The target, beta-hydroxyacyl-ACP dehydratase from unclassified Candidatus Omnitrophota: MAAFCFIDGVLELKKNESVTAFYALKGTEEFLEDHFKGFPIMPGVLVFEALKQAAVLLLADLEAKGRAFRLVEADDLKFGRFVKPENRLNIFARLLKKEGSRYFFEGRVDLAAETVRKALTAHFTLEGV

The starting design, a 63-residue minibinder: QLSERDYEVLAAYLGDSANEPEEAEAFFKKFLSLSPEEQRKKLERFRRYAELVVGNSDKFKVQ

Modelled complex:
Amino acid sequence: MAAFCFIDGVLELKKNESVTAFYALKGTEEFLEDHFKGFPIMPGVLVFEALKQAAVLLLADLEAKGRAFRLVEADDLKFGRFVKPENRLNIFARLLKKEGSRYFFEGRVDLAAETVRKALTAHFTLEGV
Amino acid sequence: QLSERDYEVLAAYLGDSANEPEEAEAFFKKFLSLSPEEQRKKLERFRRYAELVVGNSDKFKVQ
């Protein structure tokens, strides 16, 4: 499976605190490829992956030298609106605490529009490997 | 025929339908209209996405 990159840019990074990034769906992504004719969506687990990648960007700003991170746990993961090919995602992650090599986050992904709509909220833990 | 585990994979793929019940129902309806072979192929693809994201985590819980 080819790796995905869901970060088109960083809108704001507050060192040791939070990051806001964005991802504009192109409409051509392989996961939008039509396994459900007439109903292309970005799978919810991939929306979470975008959030994880934003959190990794924040940790890369705090930790030196290309350290890798793994997902230890995701909890309270709640999805909202489906993400469709015309959507743009605003991706927010906030570092709640660090315990040893583990970093605890809250985050959300919103659909960028005149009326902001939630796609996902989560609490999750990353660990340096 | 879909197992209970297959429905759990679909639920994780779709996300929470509480905020979009009509769209979630439409999605399930389209999925159920597929042939068994097409259903199996899509479930395998969904499982691979889940494995990519959460494959070595200790816990992954969708509400």
């Amino acid at each position: 499976m080819a790796a995905f990159c869901f970060i088109d840019g960083v809108l704001e990074l507050k060192k040791n605190e939070s990051v806001t990034a964005f991802y504009a769906l192109k409409g051509t992504e392989e996961f939008l490829e039509d396994h459900f004719k007439g109903f292309p969506i970005m799978p919810g687990v991939l929306v979470f992956e975008a959030l994880k990648q934003a959190a990794v960007l924040l940790l890369a700003d705090l930790e030196a030298k290309g350290r890798a991170f793994r997902l230890v746990e995701a909890d309270d993961l709640k999805f909202g609106r489906f993400v469709k090919p015309e959507n743009r995602l605003n991706i927010f992650a906030r570092l709640l605490k660090k315990e040893g090599s583990r970093y605890f986050f809250e985050g959300r992904v919103d659909l960028a529009a005149e009326t902001v709509r939630k796609a996902l909220t989560a609490h999750f833990t990353l660990e340096g490997v | 025929q879909l197992s209970e585990r297959d429905y759990e994979v679909l639920a994780a793929y779709l996300g929470d339908s509480a905020n979009e019940p009509e769209e979630a129902e439409a999605f399930f309806k389209k999925f159920l209209s597929l042939s068994p072979e097409e259903q199996r192929k899509k479930l395998e693809r969904f499982r691979r996405y889940a494995e990519l994201v959460v494959g070595n985590s200790d816990k992954f819980k969708v509400q």

The site combined aromatic target loops (Phe4, His35, Phe36, Phe39, Phe79, Phe82), a helix beginning at Gly44 and a strand edge running from Arg70 to Phe79. The binder met it with three helices, their loops and a short C-terminal strand. All structures and outcomes here were computed, and nothing was measured in a lab.

## Variant 1: positions 27 and 49

Combining p.Phe27Val and p.Tyr49Ile was expected to reduce affinity. In the starting binder, Phe27 on helix 2 lay against target Phe36 and Phe39, while Tyr49 on helix 3 nestled among target Phe4, Phe31, Pro43 and Leu46. Shorter, branched side chains probably covered these surfaces poorly, although the variant could not be placed reliably enough to check.

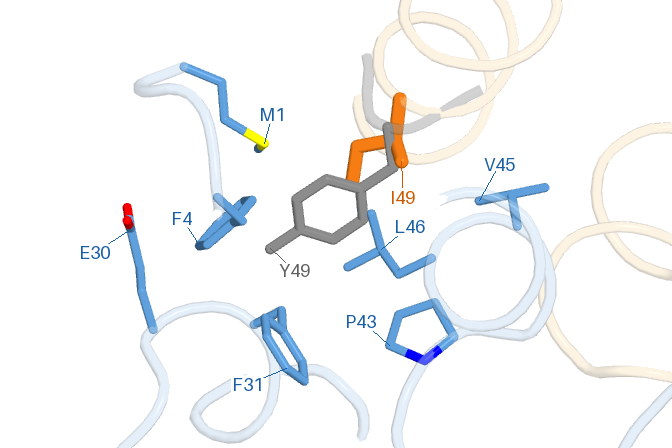
Binder p.Tyr49Ile, with the old side chain gray, the new one orange and target residues, including Phe4, Phe31 and Leu46, blue. Only one of the repeated predictions is pictured each time, with dashes for its possible hydrogen bonds; the text goes by what most predictions agree on, which may be fewer bonds.

## Variant 2: positions 17, 18, 19 and 24

With p.Ser17Pro, p.Ala18Lys, p.Asn19Glu and p.Ala24Val, the design was predicted to bind more tightly, and it became the parent sequence. These positions had made little or no contact. In the binder's first loop, Pro17 now rested against target Phe79, Arg81 and Phe82, and Lys18 formed backbone hydrogen bonds with target Phe79 and Gly80. Binder Glu19 bonded to the Gly80 backbone too and made a salt bridge with target Arg81, while Val24 on helix 2 reached target Phe82. A stiffer loop and complementary charge may both have helped, but no substitution was isolated.

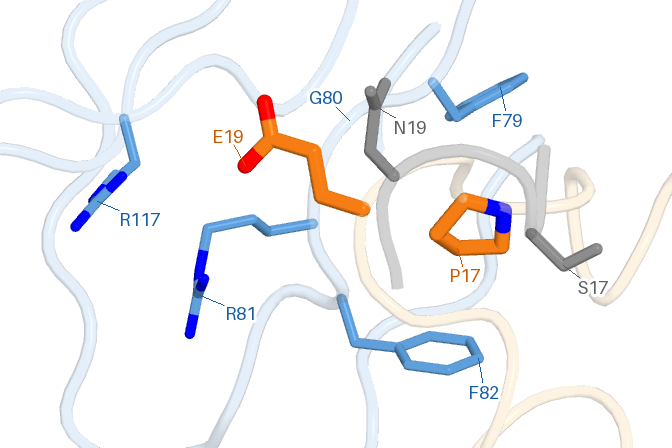
Binder p.Asn19Glu and p.Ser17Pro beside target Phe79, Gly80, Arg81 and Phe82.

## Variant 3: positions 12, 17, 42 and 57

The set p.Ala12Ile, p.Pro17Val, p.Lys42Tyr and p.Ser57Ile was predicted to be severely damaging. It removed the new proline, along with binder Lys42, which had hydrogen-bonded to the backbone of target Asp34 and His35. It also added bulk where binder Ala12 met target Val45 and binder Ser57 met target Leu71. No dependable complex emerged to distinguish these possible causes.

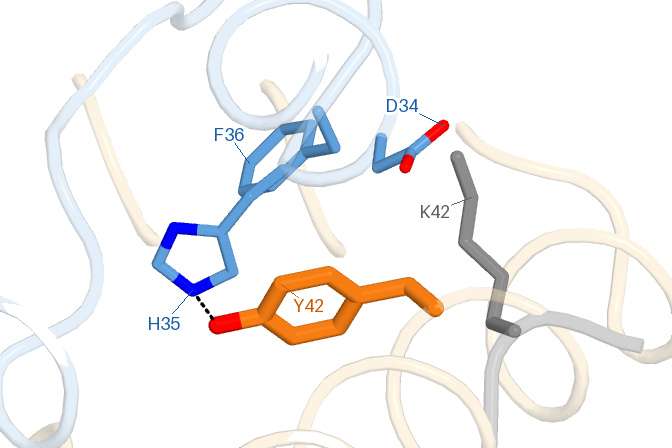
Binder p.Lys42Tyr with target Asp34, His35 and Phe36.

## Variant 4: positions 19, 26, 49 and 59

A variant carrying p.Glu19Ser, p.Ala26Ile, p.Tyr49Phe and p.Lys59His was less likely to bind, by the model. Binder Ser19 lacked the salt bridge to target Arg81, and Phe49 kept most of the ring packing but lost the hydrogen bond to target Asp34. Binder His59 preserved the lysine's contacts, and Ile26 gained packing against target Phe39. The polar losses plausibly outweighed that gain.

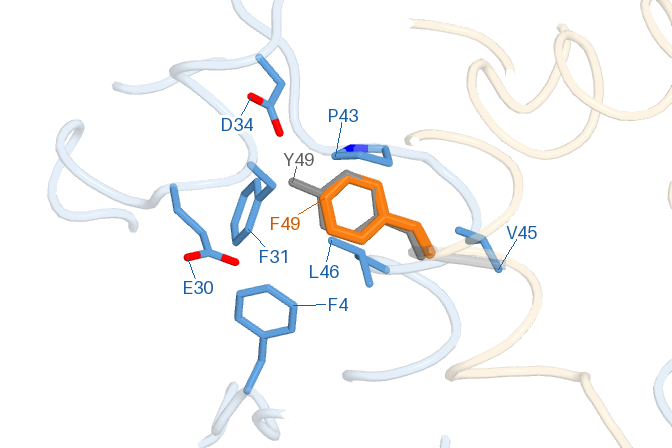
Binder p.Tyr49Phe among target Phe4, Phe31, Asp34 and Leu46.

## Variant 5: positions 52 and 62

Together, p.Leu52Tyr and p.Val62Ile were expected to enhance affinity greatly, and both entered the parent sequence. On binder helix 3, Tyr52 retained leucine's contacts with target Ala3 and Phe4, reached target Glu49 and hydrogen-bonded to the Phe4 backbone. Near the binder's C terminus, Ile62 touched target Phe79 as valine had, perhaps filling the space better. Tyrosine made the more visible change, but either substitution could have driven the gain.

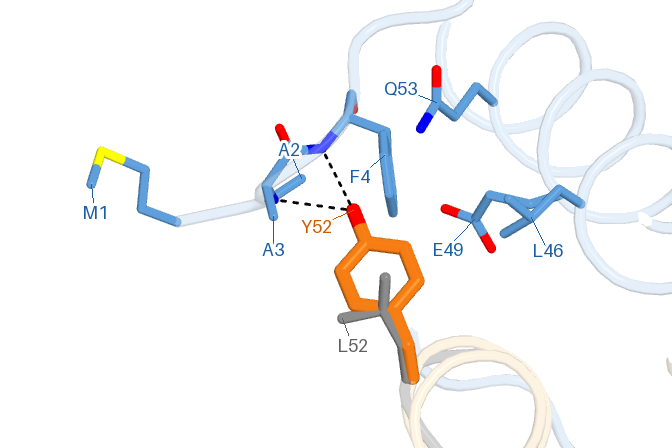
Binder p.Leu52Tyr near target Ala3, Phe4 and Glu49.

## Variant 6: position 62

With p.Ile62Lys alone, the design was predicted to bind much more weakly. Isoleucine had leaned on target Phe79, whereas lysine found no lasting partner. Binder Pro17 and Glu19 also lost their packing against target Arg81. This suggested that a hydrophobic side chain beside Phe79 helped seat both the binder's tail and its first loop.

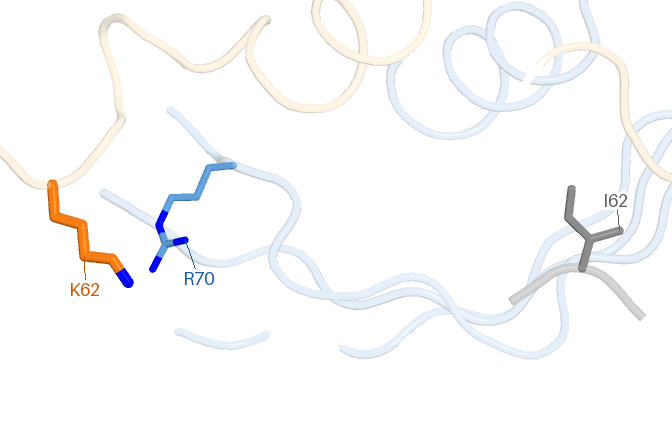
Binder p.Ile62Lys with target Arg70, the old binder overlaid on the new pose.

## Variant 7: position 49

The single substitution p.Tyr49Trp was expected to reduce affinity sharply. Tryptophan still contacted target Phe4, Phe31 and Leu46, but exchanged target Pro43 for Met1, and hydrogen-bonded to target Asp34 where this parent's tyrosine had used Glu30. Binder Tyr52 also lost its packing against target Phe4. The larger ring may have crowded its neighbours, and offering a hydrogen bond was evidently not enough.

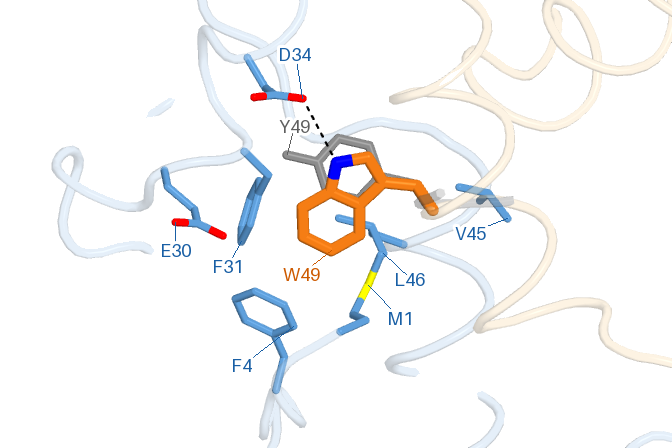
Binder p.Tyr49Trp amid target Met1, Phe4, Glu30, Phe31 and Asp34.

## Variant 8: positions 18, 27, 50 and 63

Introducing p.Lys18Gln, p.Phe27Val, p.Ala50Glu and p.Gln63Glu made the design far less likely to bind, by the model. Binder Gln18 lost the backbone bond to target Phe79, although Val27 still reached target Phe36 and Phe39. Binder Glu63 gave up glutamine's hydrogen bond to target Asp76, possibly through charge repulsion, and Glu50 put a charge near hydrophobic target Val45. Any of these changes could have contributed.

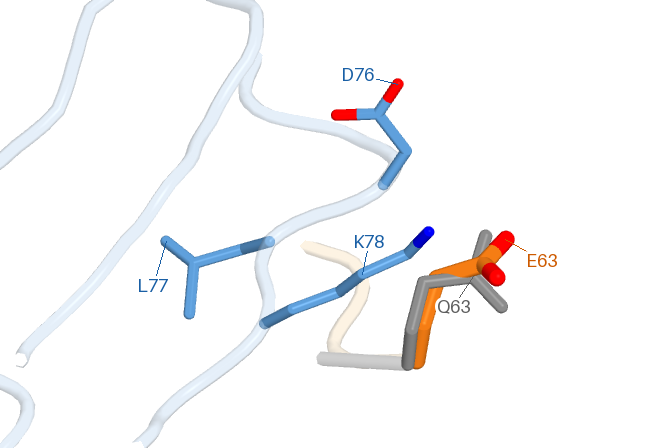
Binder p.Gln63Glu alongside target Asp76, Leu77 and Lys78.

## Variant 9: position 50

On its own, p.Ala50Ile was predicted to be highly advantageous, and it joined the parent sequence. Direct contacts did not explain this, since both side chains only grazed target Val45. Elsewhere, binder Tyr13 gained hydrogen bonds to target His35 and the Val45 backbone, while some other contacts lapsed. The extra bulk on helix 3 may have adjusted how the binder's helices sat together.

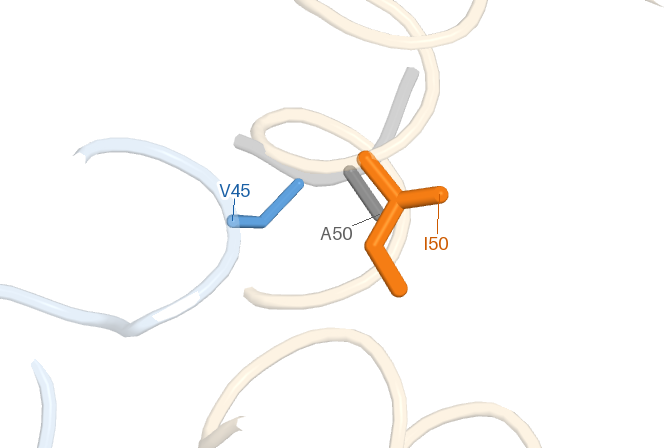
Binder p.Ala50Ile next to target Val45.

## Variant 10: positions 45, 46, 49 and 61

The combination p.Arg45Gln, p.Phe46Arg, p.Tyr49Pro and p.Lys61Leu was expected to reduce affinity drastically. In the parent sequence, Arg45 and Tyr49 had engaged target Asp34, Phe46 had touched target His35, and the Lys61 backbone had paired with the target strand. The variant had no trustworthy bound arrangement. Proline within helix 3 was a reasonable suspect, as it interrupts helical hydrogen bonding.

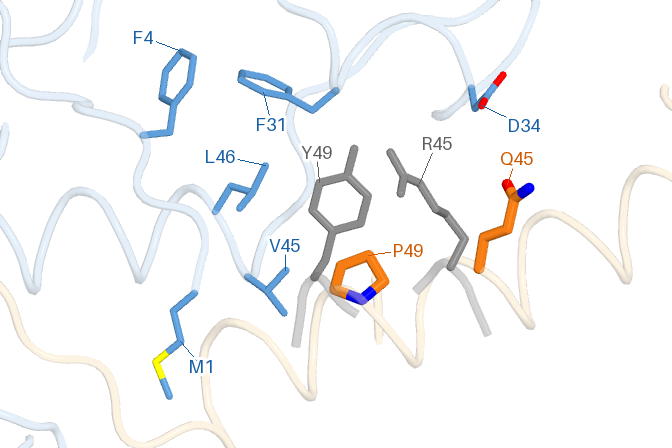
Binder p.Tyr49Pro and p.Arg45Gln with target Phe4, Phe31 and Asp34.

## Variant 11: position 12

In helix 1, p.Ala12Val was predicted to be tolerated, with no clear gain, so the parent sequence stayed. Like alanine, valine merely brushed target Val45. The position seemed to have room for a slightly larger side chain but little use for one.

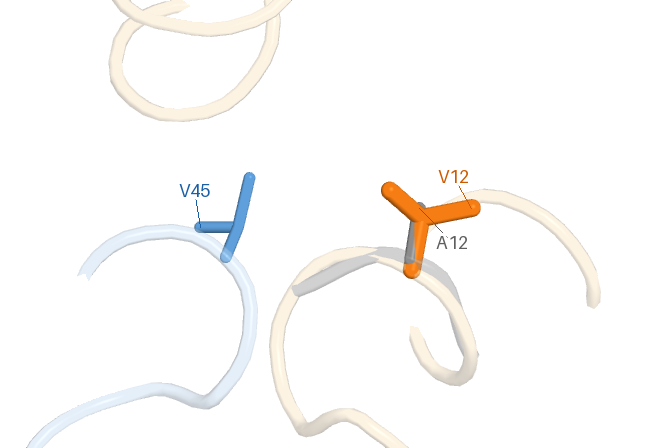
Binder p.Ala12Val beside target Val45.

## Variant 12: positions 14, 46, 49 and 62

With p.Leu14Val, p.Phe46Glu, p.Tyr49Val and p.Ile62His, the binder was predicted to bind far more weakly. The original side chains had covered target Phe82, His35, the patch around Phe4, and Phe79, respectively. Shrinking them or making them polar probably undermined several regions at once, though the modelled placement was too uncertain to yield new contacts.

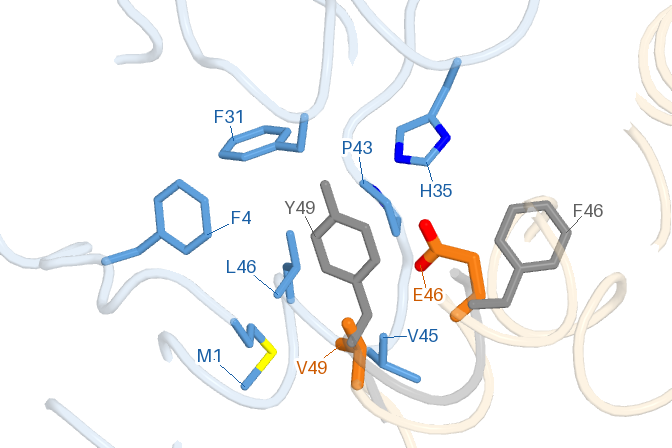
Binder p.Tyr49Val and p.Phe46Glu with target Phe4, Phe31 and His35.

## Variant 13: positions 30 and 54

Pairing p.Lys30Arg with p.Val54Ala left predicted affinity essentially unchanged, and neither was kept. On helix 2, Arg30 maintained lysine's contact with target Phe36 and added a hydrogen bond to the backbone of target Lys37. Binder position 54 only skimmed target Leu71 before and after, so trimming it presumably cost little.

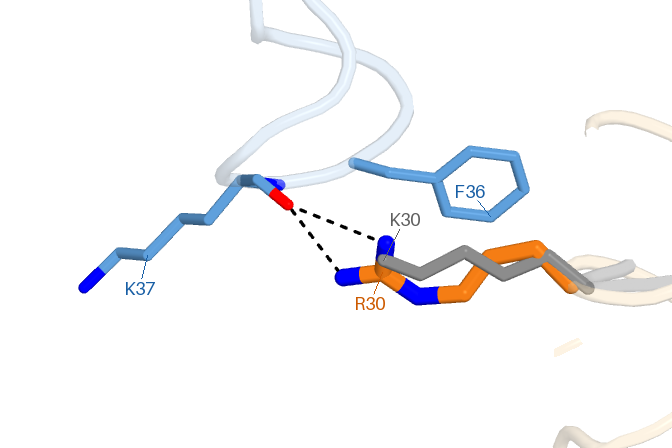
Binder p.Lys30Arg near target Phe36 and Lys37.

## Variant 14: positions 18 and 19

The loop substitutions p.Lys18Pro and p.Glu19Asn were predicted to be strongly damaging. Binder Pro18 lost the backbone bonds to target Phe79 and Gly80. Binder Asn19 still touched Gly80 but had neither the backbone bond to it nor the salt bridge to target Arg81. Proline lacks an amide hydrogen and restricts the backbone, so it may have spoiled the pairing just as the complementary charge disappeared.

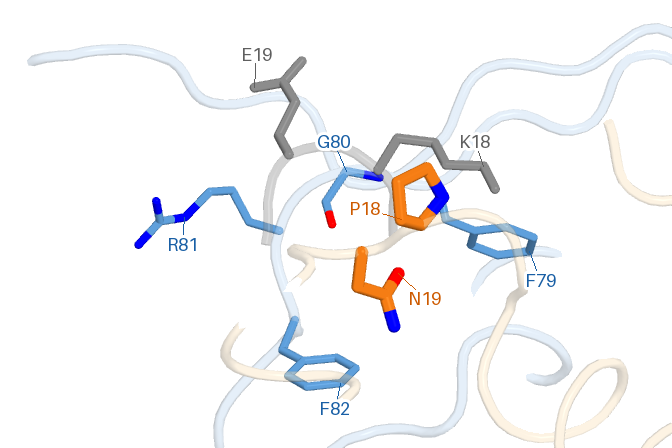
Binder p.Glu19Asn and p.Lys18Pro with target Phe79 through Phe82, the old binder overlaid on the new pose.

## Variant 15: position 30

Tested alone, p.Lys30Arg was predicted to be tolerated without benefit, and it was not retained. Arginine again kept the contact with target Phe36 and bonded to the target Lys37 backbone. A hydrogen bond at the rim of an interface competes with water, which could explain its small worth.

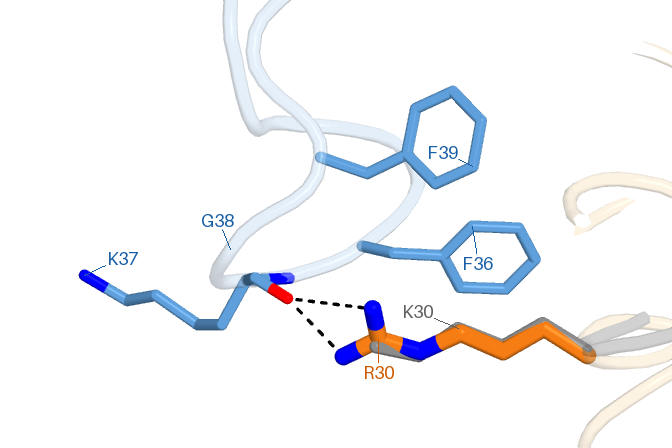
Binder p.Lys30Arg against target Phe36, Lys37, Gly38 and Phe39.

## Variant 16: positions 49 and 56

The variant with p.Tyr49Phe and p.Asn56His was predicted to bind more weakly. Binder Phe49 kept all of tyrosine's packing partners but could not hydrogen-bond to target Asp34, while His56 lost a marginal contact with target Arg70. As in variant 4, this pointed to a useful hydroxyl, although phenylalanine was never tested alone.

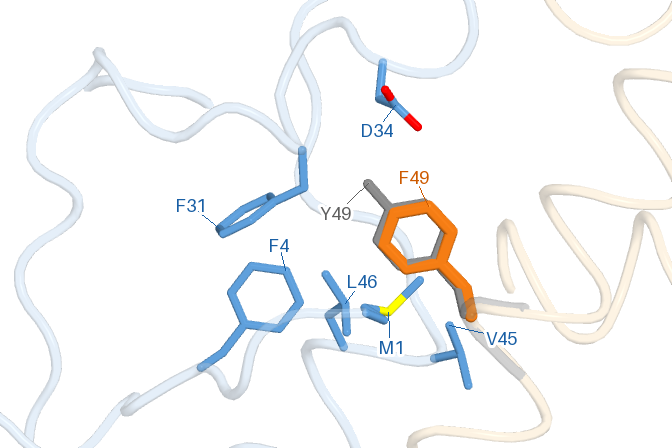
Binder p.Tyr49Phe surrounded by target Met1, Phe4, Phe31 and Asp34.

## Variant 17: positions 23, 29, 30 and 57

After p.Glu23Leu, p.Lys29Asp, p.Lys30Arg and p.Ser57Pro, the design was about as likely to bind, by the model, and the parent sequence stood. Binder Leu23 stayed against target Phe39 and Phe82 but lost the salt bridge to target Lys84, which binder Glu20 picked up. Binder Asp29 remained out of contact, Arg30 added target Phe39 and the Lys37 backbone, and Pro57 let go of target Leu71 and Val72. Gains and losses may have cancelled.

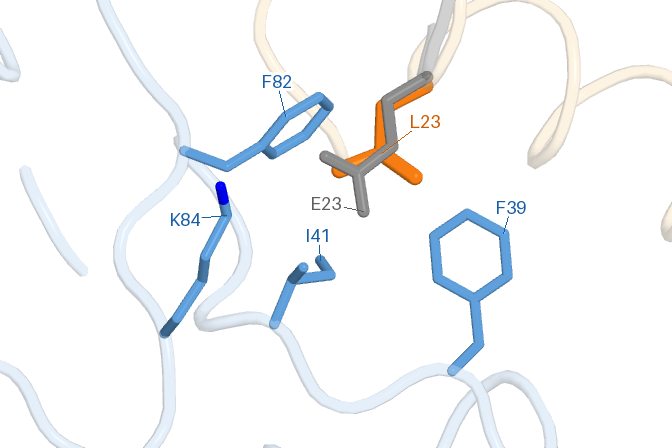
Binder p.Glu23Leu among target Phe39, Ile41, Phe82 and Lys84.

## Variant 18: positions 15, 52, 59 and 60

Taken together, p.Gly15Leu, p.Tyr52Asn, p.Lys59Asn and p.Phe60Glu were expected to reduce affinity severely. Binder Phe60 had sat among target Phe48, Ala74 and Leu77, probably a poor environment for glutamate. The variant also removed the Tyr52 ring and the Lys59 charge that had paired with target Asp75, and enlarged a loop glycine near target Gly44. Without a credible complex, the cause stayed open.

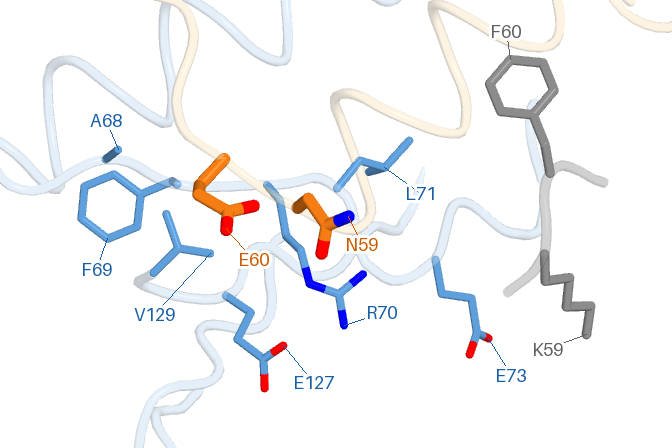
Binder p.Lys59Asn and p.Phe60Glu with target Arg70, Leu71 and Glu73, the variant overlaid on the earlier design's pose.

## Variant 19: positions 26 and 52

The pair p.Ala26Lys and p.Tyr52Leu was expected to leave affinity about the same and was not adopted. Binder Lys26 gained packing against target Phe39, while Glu23 lost its contacts with target Phe39 and Lys84. Binder Leu52 kept only target Phe4, without the hydrogen bond. Tyrosine may therefore have mattered less in variant 5 than its contacts implied, unless binder Lys26 or Ile50 compensated here.

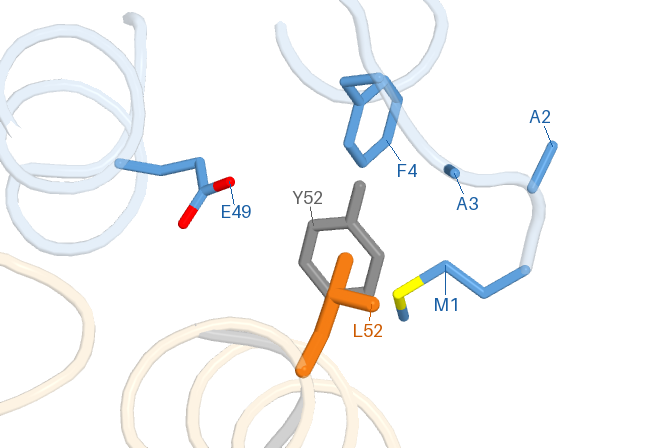
Binder p.Tyr52Leu facing target Met1, Ala3, Phe4 and Glu49.

## What the predictions favored

The best design overall was variant 9: QLSERDYEVLAAYLGDPKEEPEEVEAFFKKFLSLSPEEQRKKLERFRRYIEYVVGNSDKFKIQ

It carried p.Ser17Pro, p.Ala18Lys, p.Asn19Glu, p.Ala24Val, p.Ala50Ile, p.Leu52Tyr and p.Val62Ile. Its interface was modelled with confidence, and it was predicted to bind far more tightly than the starting design.

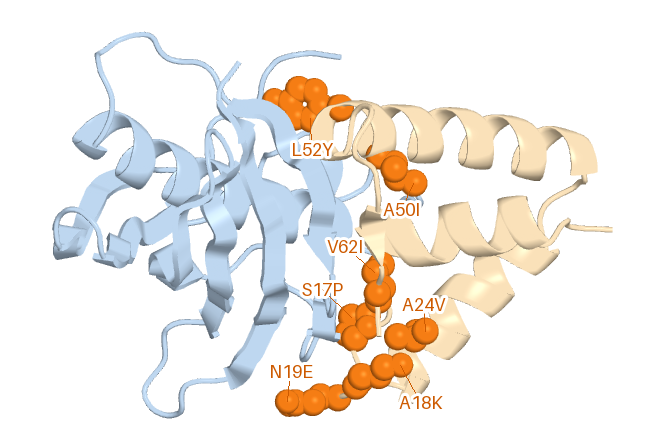
The whole final complex, with the target pale blue, the binder pale orange and side chains that differ from the start as orange spheres.

The predictions favored a binder that covered the target's aromatic residues and paired with its exposed backbone. In the first loop, that meant Pro17, Lys18 and an acidic Glu19 along target Phe79 to Phe82, flanked by hydrophobic Leu14 and Val24. At the C terminus, it meant a paired strand, Phe60 against target Phe48 and Leu77, and hydrophobic Ile62 against target Phe79. The binder's aromatic Tyr13, Phe27 and Phe46 covered the loop around target His35.

On helix 3, the predictions favored isoleucine at 50 and tyrosine at 49, whose ring fitted among target Phe4, Phe31 and Leu46 while its hydroxyl reached an acidic residue. Every variant replacing Tyr49 fared worse, though only tryptophan was tested alone. Binder positions 12 and 30 accepted conservative changes, and 23, 26, 29, 52, 54 and 57 accepted some changes in combination. The predictions argued against a larger ring at 49 or lysine at 62 and, less certainly because those substitutions came in groups, against losing the hydroxyl at 49 or the acid at 19, placing proline at 18 or 49, and putting charges in place of the aromatic rings at 46 and 60.